Fitting a nanobody to a loop-rich site on a Rieske domain protein

A surface that mixes oily side chains with acids poses a chemical problem: a binder must cover the nonpolar parts without stranding a charge or an exposed backbone group away from water. The target here, a Rieske domain-containing protein from Bacteroidota, presents such a surface, built mostly from loops.

Target sequence: MNKNSHLILFIILLNLCCNKDEFNFPDTNVNFFIYPNNPSSEGLHFPGGTLNIEGGVNGIIIFHDYLDNYIAYDRACTNNPLLSCEQVNLDTESVNILKCNCCPSNYLIFDGSVVNGPAQNSLKRYNTSFDGIVLRIFN

Starting nanobody: QVQLQESGGGLVQAGGSLRLSCKASGIIVSNSIMTWYRQAPGKERELVALIYPDGSIITVDSVKGRFTISRDNVQNTVYLEMNNLKPEDTAVYYCNAIDILRKRQYWGQGTQVTVSS

The predicted pose of the binder on its target:
Amino acid sequence: MNKNSHLILFIILLNLCCNKDEFNFPDTNVNFFIYPNNPSSEGLHFPGGTLNIEGGVNGIIIFHDYLDNYIAYDRACTNNPLLSCEQVNLDTESVNILKCNCCPSNYLIFDGSVVNGPAQNSLKRYNTSFDGIVLRIFN
Amino acid sequence: QVQLQESGGGLVQAGGSLRLSCKASGIIVSNSIMTWYRQAPGKERELVALIYPDGSIITVDSVKGRFTISRDNVQNTVYLEMNNLKPEDTAVYYCNAIDILRKRQYWGQGTQVTVSS
């Protein structure tokens, strides 16, 4: 092997080492309308509460945050989002933590960031808009 | 006017220690959710640790046992004690406050931490 071949290979390997692993969250259509103040949405009545709905890849969790915003995440754990057991739920023992059902991953509900792996990517967050009556969740 | 002022960053060799401070004015840290975030070049901002008004804490696994969040309610200041620093801890560290009463979020301007190997 000549010196130029080793340099080219070294440059390619450095670029590959610097690249973040590509993470592809499955595509799905999300367009839901929720009435956060209705009795059926009791979990959203107060800051800190949540409501689970069907939709997205593996369900959607809605969080009423301490800023009076609504945040919506796909419940698919980003460790392996195509597996049905890879679904986050609100942890009963830790405040504001979402924990995966089948791996040790957990997430902070405020921004969907990983607290504990093996997941390396934040939860999939959906767009929300709220007019005071109707909460729209969409992508 | 609310301000969060970080200090205590700098250059340190691997295995060293730093203590970051976030002095708050215009809010009460003991009534707020106080959080340290960090952002390395080319990466998303990530959680490091937070402390709730009741004193309970969350620390991410990558720094657990090395970093400790705490607060001093008299000084109205939040700390991040960073021990056994590694080059991968190199980042800008940001203080964040969620003022539950005002329903407002505030950010500091950040302090650079650089860990040389």

All structures and effects described here come from a computer model's assessment of the interface, and none is measured. Residues are numbered sequentially along each chain, without an antibody numbering scheme. Every swap is in the binder, and each candidate is made from the running best and compared with it.

At the start, the binder's framework and CDR2 lie against the target's L108, F110 and V115, with a hydrogen bond from framework Y37 to the target's D111. CDR3 meets the target's L67 and D68.

The first candidate carries L50K, replacing a CDR2 leucine that rests on the target's L108 and F110. On a first look, the swap is predicted to hurt binding badly. The model finds no reliable arrangement for the complex, probably because a charged amine is costly to bury between nonpolar side chains.

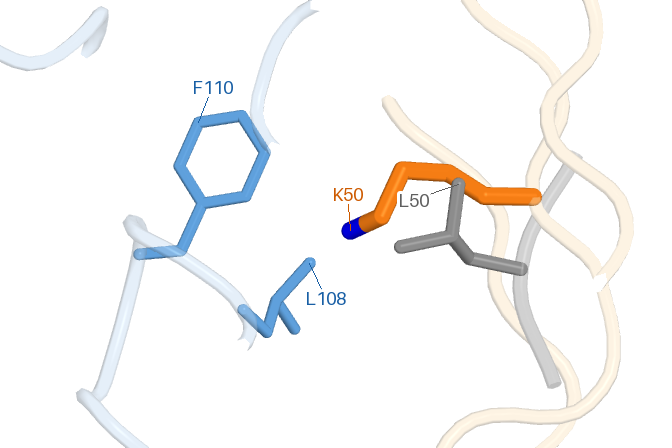
L50K beside the target's L108 and F110, with the old side chain in gray, the new one in orange and target residues in blue. Dashes in these pictures mark polar contacts in a single prediction; the text counts only contacts that most of the models share.

The next candidate pairs T59L with K103E. T59 in CDR2 grazes the target's V115, while K103 in CDR3 lies against the target's L67 and forms a salt bridge with D68. With both swaps in place, the binder is expected to bind more loosely. L59 stays marginal, and E103 meets Y66 and L67 but brings its negative charge close to D68. Repulsion is a plausible cause, though L59 may contribute.

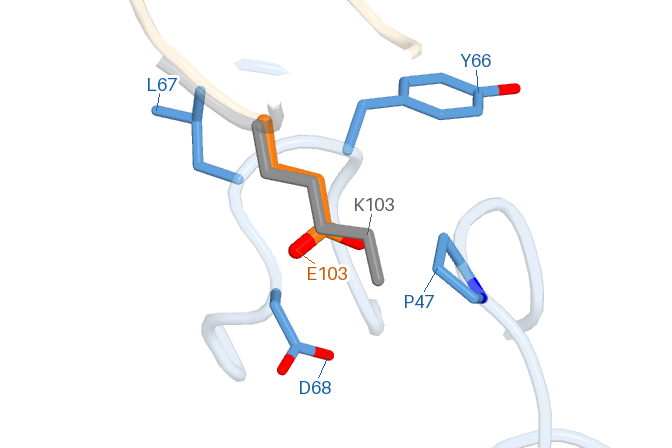
K103E with the target's Y66, L67 and D68.

R104Y changes a CDR3 arginine that only brushes the target's L67. The thing to know about this swap is that it weakens the modelled interaction. The tyrosine is just as peripheral, so the contacts do not explain the loss.

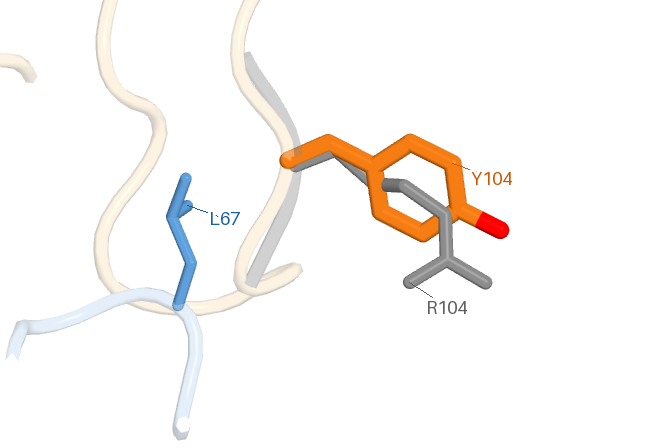
R104Y near the target's L67.

T59A and K103Y together shorten the threonine at the edge of the target's V115 and replace the lysine paired with D68. If they go ahead, the running best is predicted to remain by far the better binder. No dependable pose emerges. A bulky ring may suit the lysine's place poorly, but the two swaps cannot be separated.

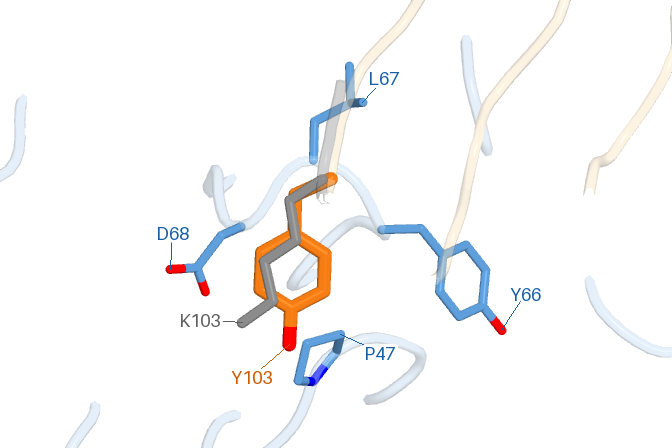
K103Y with the target's Y66, L67 and D68.

The binder is next altered by Y52N and K103V. Y52 in CDR2 leans on the target's F110 and hydrogen-bonds to N96 and the backbone of V95, and K103 holds the salt bridge to D68. The predicted grip stays about as it was, and neither swap is kept. N52 retains the bond to N96 and touches V95, while V103 sits against L67 and D68. The binder's Y37 loses its bond to D111, but its D61 gains one to the target's G117 backbone and its I100 reaches Y66. Gains may offset losses, and the salt bridge appears dispensable in this combination.

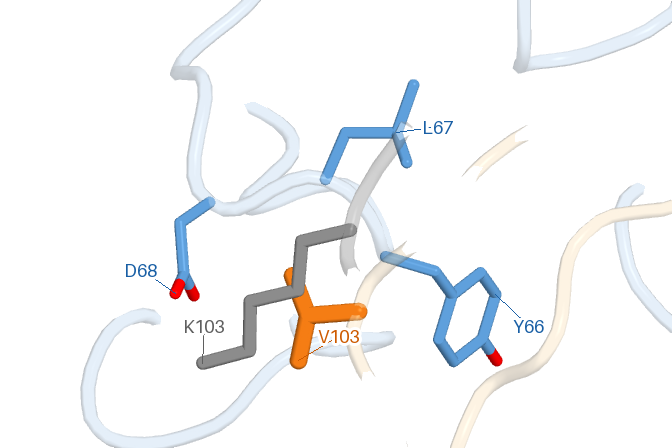
K103V with the target's Y66, L67 and D68.

I98R and R104E both fall in CDR3, where I98 skims the target's Y66 and L67, and R104 skims L67. The pair seems, by prediction, to help binding, and this candidate becomes the running best. R98 now rests on L67, while E104 stays peripheral. The binder's L47 picks up the target's S113, although I33 leaves Y66, I58 leaves I97 and Y52 loses its bond to V95. Arginine's reach and charge may suit a spot near both a leucine and acidic residues, but neither swap can be credited alone.

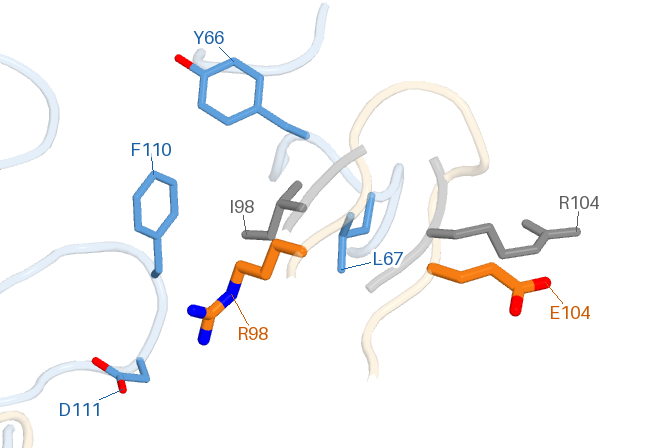
I98R and R104E with the target's Y66, L67, F110 and D111.

L50D puts an acid in place of the leucine, which now rests on the target's L108. With this swap, the computed binding is looser. The short aspartate scarcely reaches L108, and a regained contact between the binder's I58 and the target's I97 does not compensate. Since either charge fares poorly here, the position probably needs a nonpolar side chain.

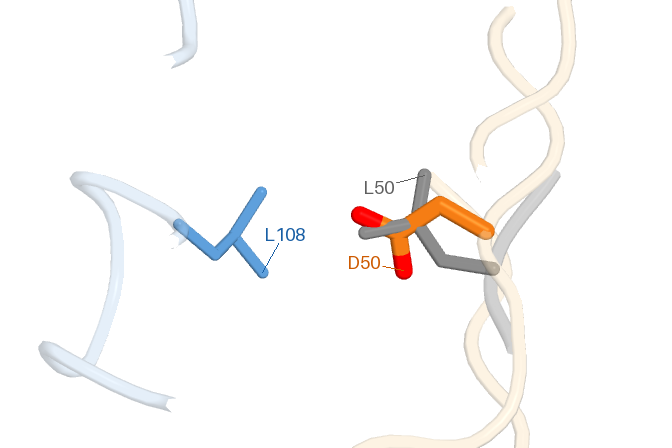
L50D beside the target's L108.

Y52F removes the hydroxyl from the tyrosine that contacts the target's N96 and F110, and D99P changes a CDR3 residue at the fringe of L67. Together they greatly weaken the predicted interaction. The model cannot settle on a pose. Phenylalanine cannot keep the hydrogen bond to N96, and proline may distort CDR3, but the cause remains unresolved.

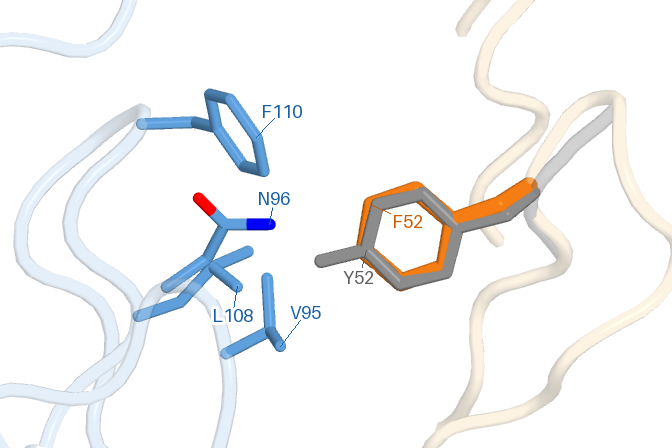
Y52F with the target's V95, N96, L108 and F110.

D99L and E104D alter CDR3 acids that make only glancing contact with the target's L67. Against this candidate, the running best is expected to be much the stronger binder. The new residues are equally marginal, so contacts offer no explanation. An effect on the loop's shape is possible.

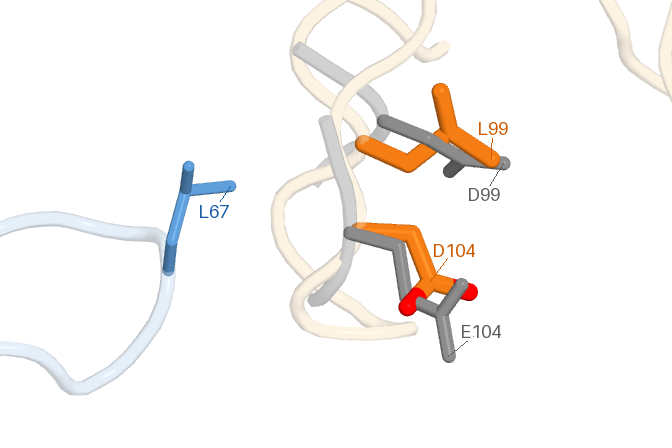
D99L and E104D near the target's L67.

The binder then receives Y52N with K103D. Y52 still meets the target's N96 and F110, while K103 now lies along L67 and D68 and hydrogen-bonds to the backbone of Y66. The modelled grip is sharply loosened. No convincing complex forms. Because Y52N was tolerated alongside valine, albeit in an earlier design, suspicion falls on the aspartate, which would put another acid beside D68.

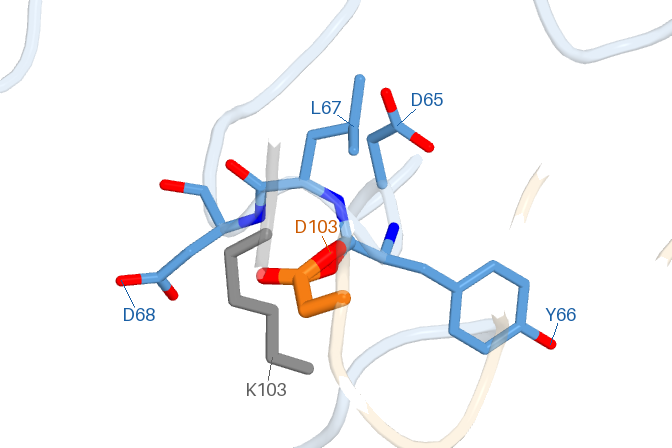
K103D with the target's D65, Y66, L67 and D68.

I33V trims a CDR1 isoleucine that touches the target's F110, and E104P replaces the glutamate at the edge of L67. The prediction is that they hurt binding severely. The pose becomes uncertain, which could reflect thinner cover for F110, a constrained CDR3 backbone, or both.

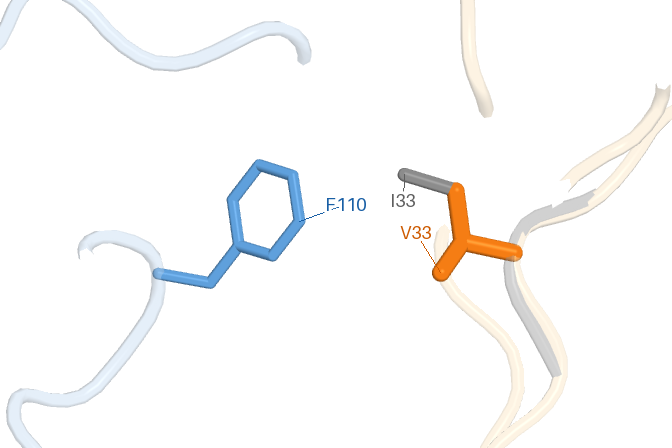
I33V beside the target's F110, with the variant laid onto the earlier design's pose.

R98H exchanges the arginine resting on the target's L67 for histidine. So modified, the binder is predicted to bind far more loosely. The model gives no trustworthy placement. Histidine is shorter and mostly uncharged, so reach, charge or both may matter here.

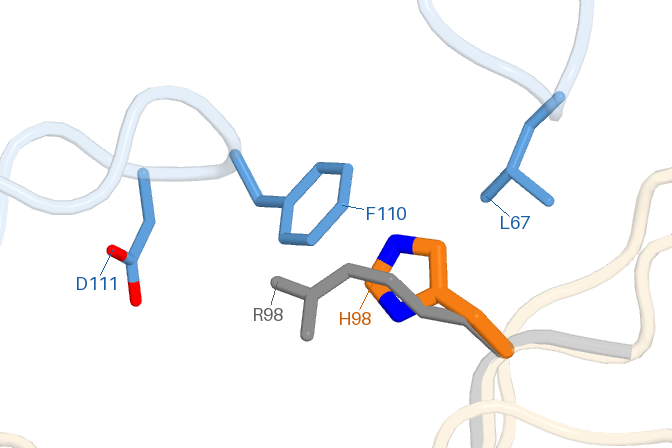
R98H with the target's L67, F110 and D111, the variant laid onto the earlier design's pose.

L101P and Q105E change a CDR3 leucine with no lasting target contact and a glutamine that just brushes the target's L67. These swaps strengthen the computed interaction, and both pass into the running best. Neither new residue gains a contact. Proline might steady the loop, or glutamate might alter its charge balance, but both ideas are conjecture.

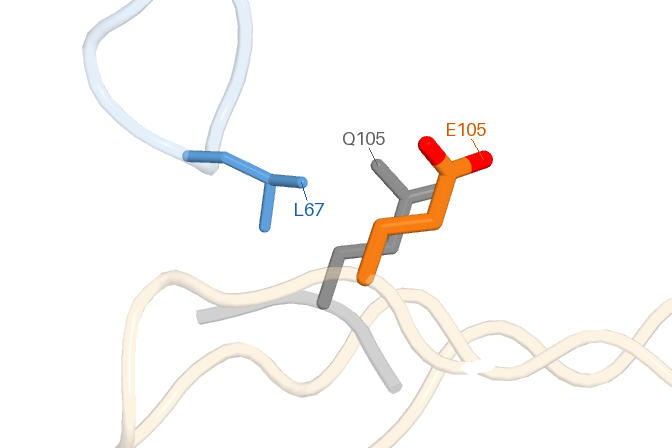
Q105E near the target's L67.

R98W replaces the arginine, which in this design touches the target's L67 and F110. If the swap goes ahead, the running best is predicted to stay the better binder. Tryptophan keeps those partners and adds D65 and Y66, and the binder's L50 regains F110. Broader contact evidently is not enough, perhaps because a rigid, neutral ring lacks arginine's flexibility and charge.

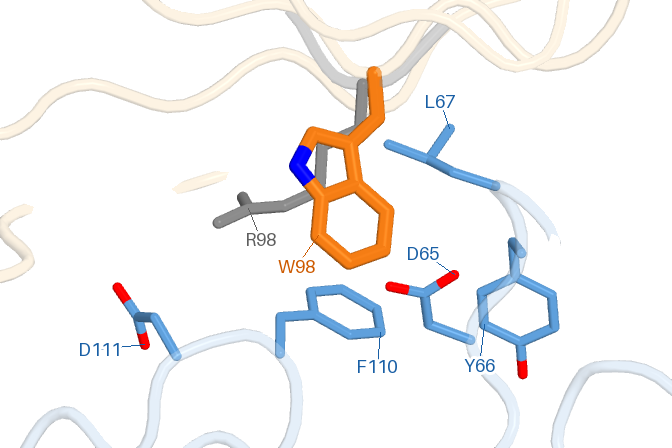
R98W with the target's D65, Y66, L67, F110 and D111.

The binder is altered by Y52M, at the tyrosine that bonds to the target's N96 and leans on F110. Its predicted grip is tightened, and the swap joins the running best. Methionine keeps only the F110 contact, so the hydrogen bond is not required. A flexible, nonpolar chain may fit against that ring more comfortably. This also suggests that the lost hydroxyl alone does not explain the earlier Y52F and D99P result.

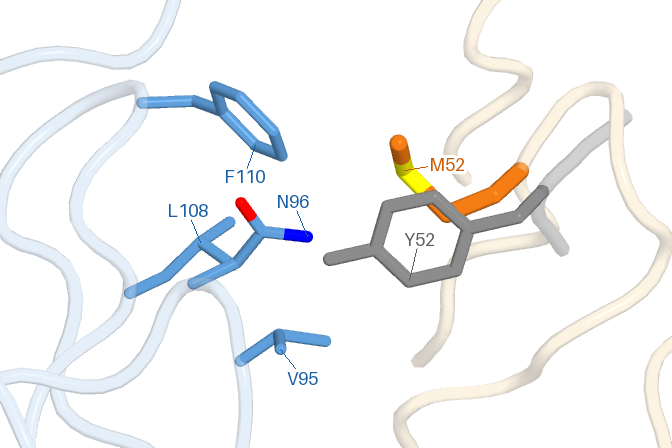
Y52M with the target's V95, N96, L108 and F110.

K103W replaces the lysine that bonds to the target's Y66 backbone and lies against L67 and D68. The model indicates that this hurts binding greatly. Tryptophan still touches L67 and D68, but the backbone bond is gone. Since valine was tolerated in an earlier pairing, bulk may matter as well as the missing amine.

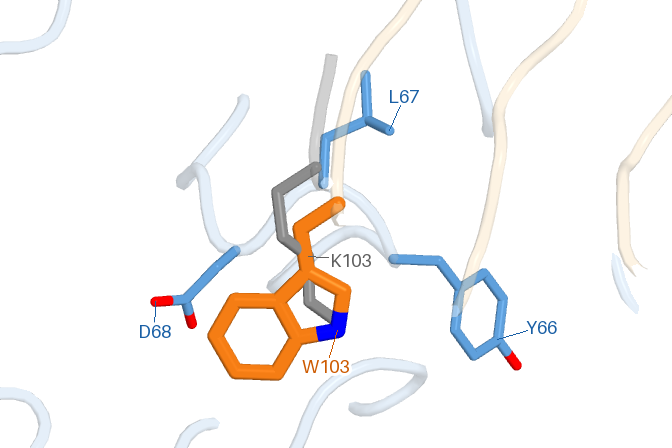
K103W with the target's Y66, L67 and D68.

R98V and I100W change CDR3 residues that rest on the target's L67 and Y66, respectively. With both present, the binder is expected to hold the target much more loosely. V98 touches Y66 and L67, and W100 stays on Y66. The binder's I33 and E105 gain contacts, but its Y37 and K103 lose their hydrogen bonds to the target, and its L47 leaves S113. The interface appears to shift, though neither swap can be singled out.

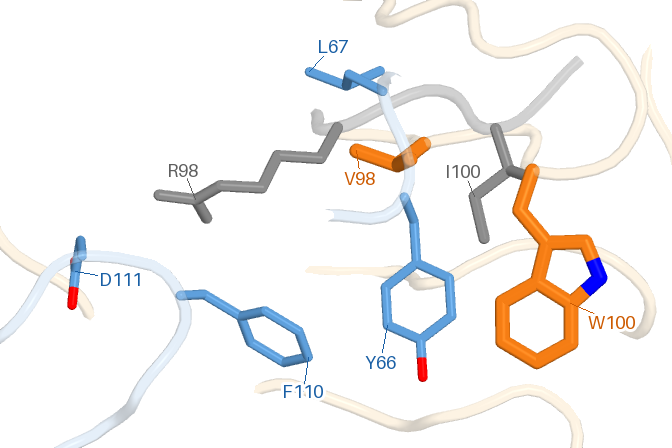
R98V and I100W with the target's Y66, L67, F110 and D111.

I58Y enlarges a CDR2 isoleucine that sits on the target's V115. The swap weakens the predicted interaction. Tyrosine contacts I97 instead of V115, suggesting that the ring cannot fill the place of the smaller, branched side chain.

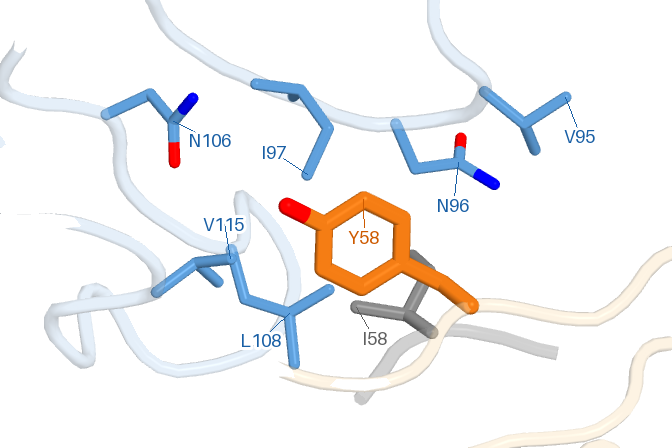
I58Y with the target's I97, L108 and V115.

The best design overall carries Y52M, I98R, L101P, R104E and Q105E. It is predicted to bind far better than the starting nanobody, and its interface is modelled with confidence.

Final sequence: QVQLQESGGGLVQAGGSLRLSCKASGIIVSNSIMTWYRQAPGKERELVALIMPDGSIITVDSVKGRFTISRDNVQNTVYLEMNNLKPEDTAVYYCNARDIPRKEEYWGQGTQVTVSS

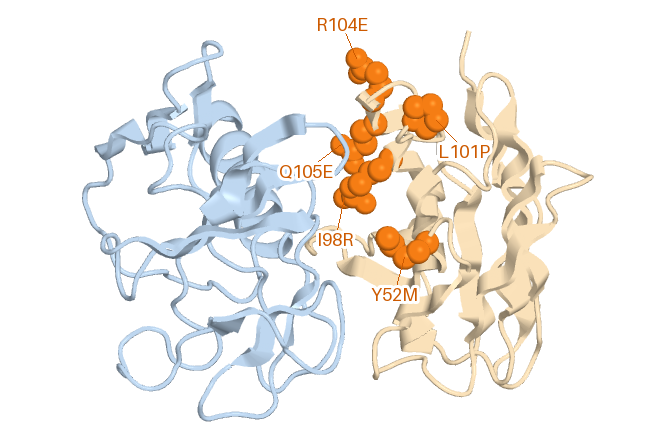
The whole final complex, with the target in pale blue, the binder in pale orange and side chains that differ from the start as orange spheres.

For this target, the predictions favor nonpolar, aliphatic cover for its hydrophobic patch: the binder's L47 and L50 on L108, its I33, L50 and M52 on F110, and its I58 and V60 on V115. Alongside, the binder's Y37 hydrogen-bonds to the target's D111, and its D61 pairs backbone to backbone with V115, although neither position was varied. In CDR3, they favor long, flexible, positive side chains, with R98 on the target's L67 and K103 beside D68 and the Y66 backbone, while I100 covers Y66.

The predictions argue against a charge at binder position 50, rings at 58, 98 or 103, and probably an acid at 103. They also favor keeping P101, E104 and E105, which entered through paired swaps and hardly meet the target, so CDR3 residues with little contact should not be assumed free to change.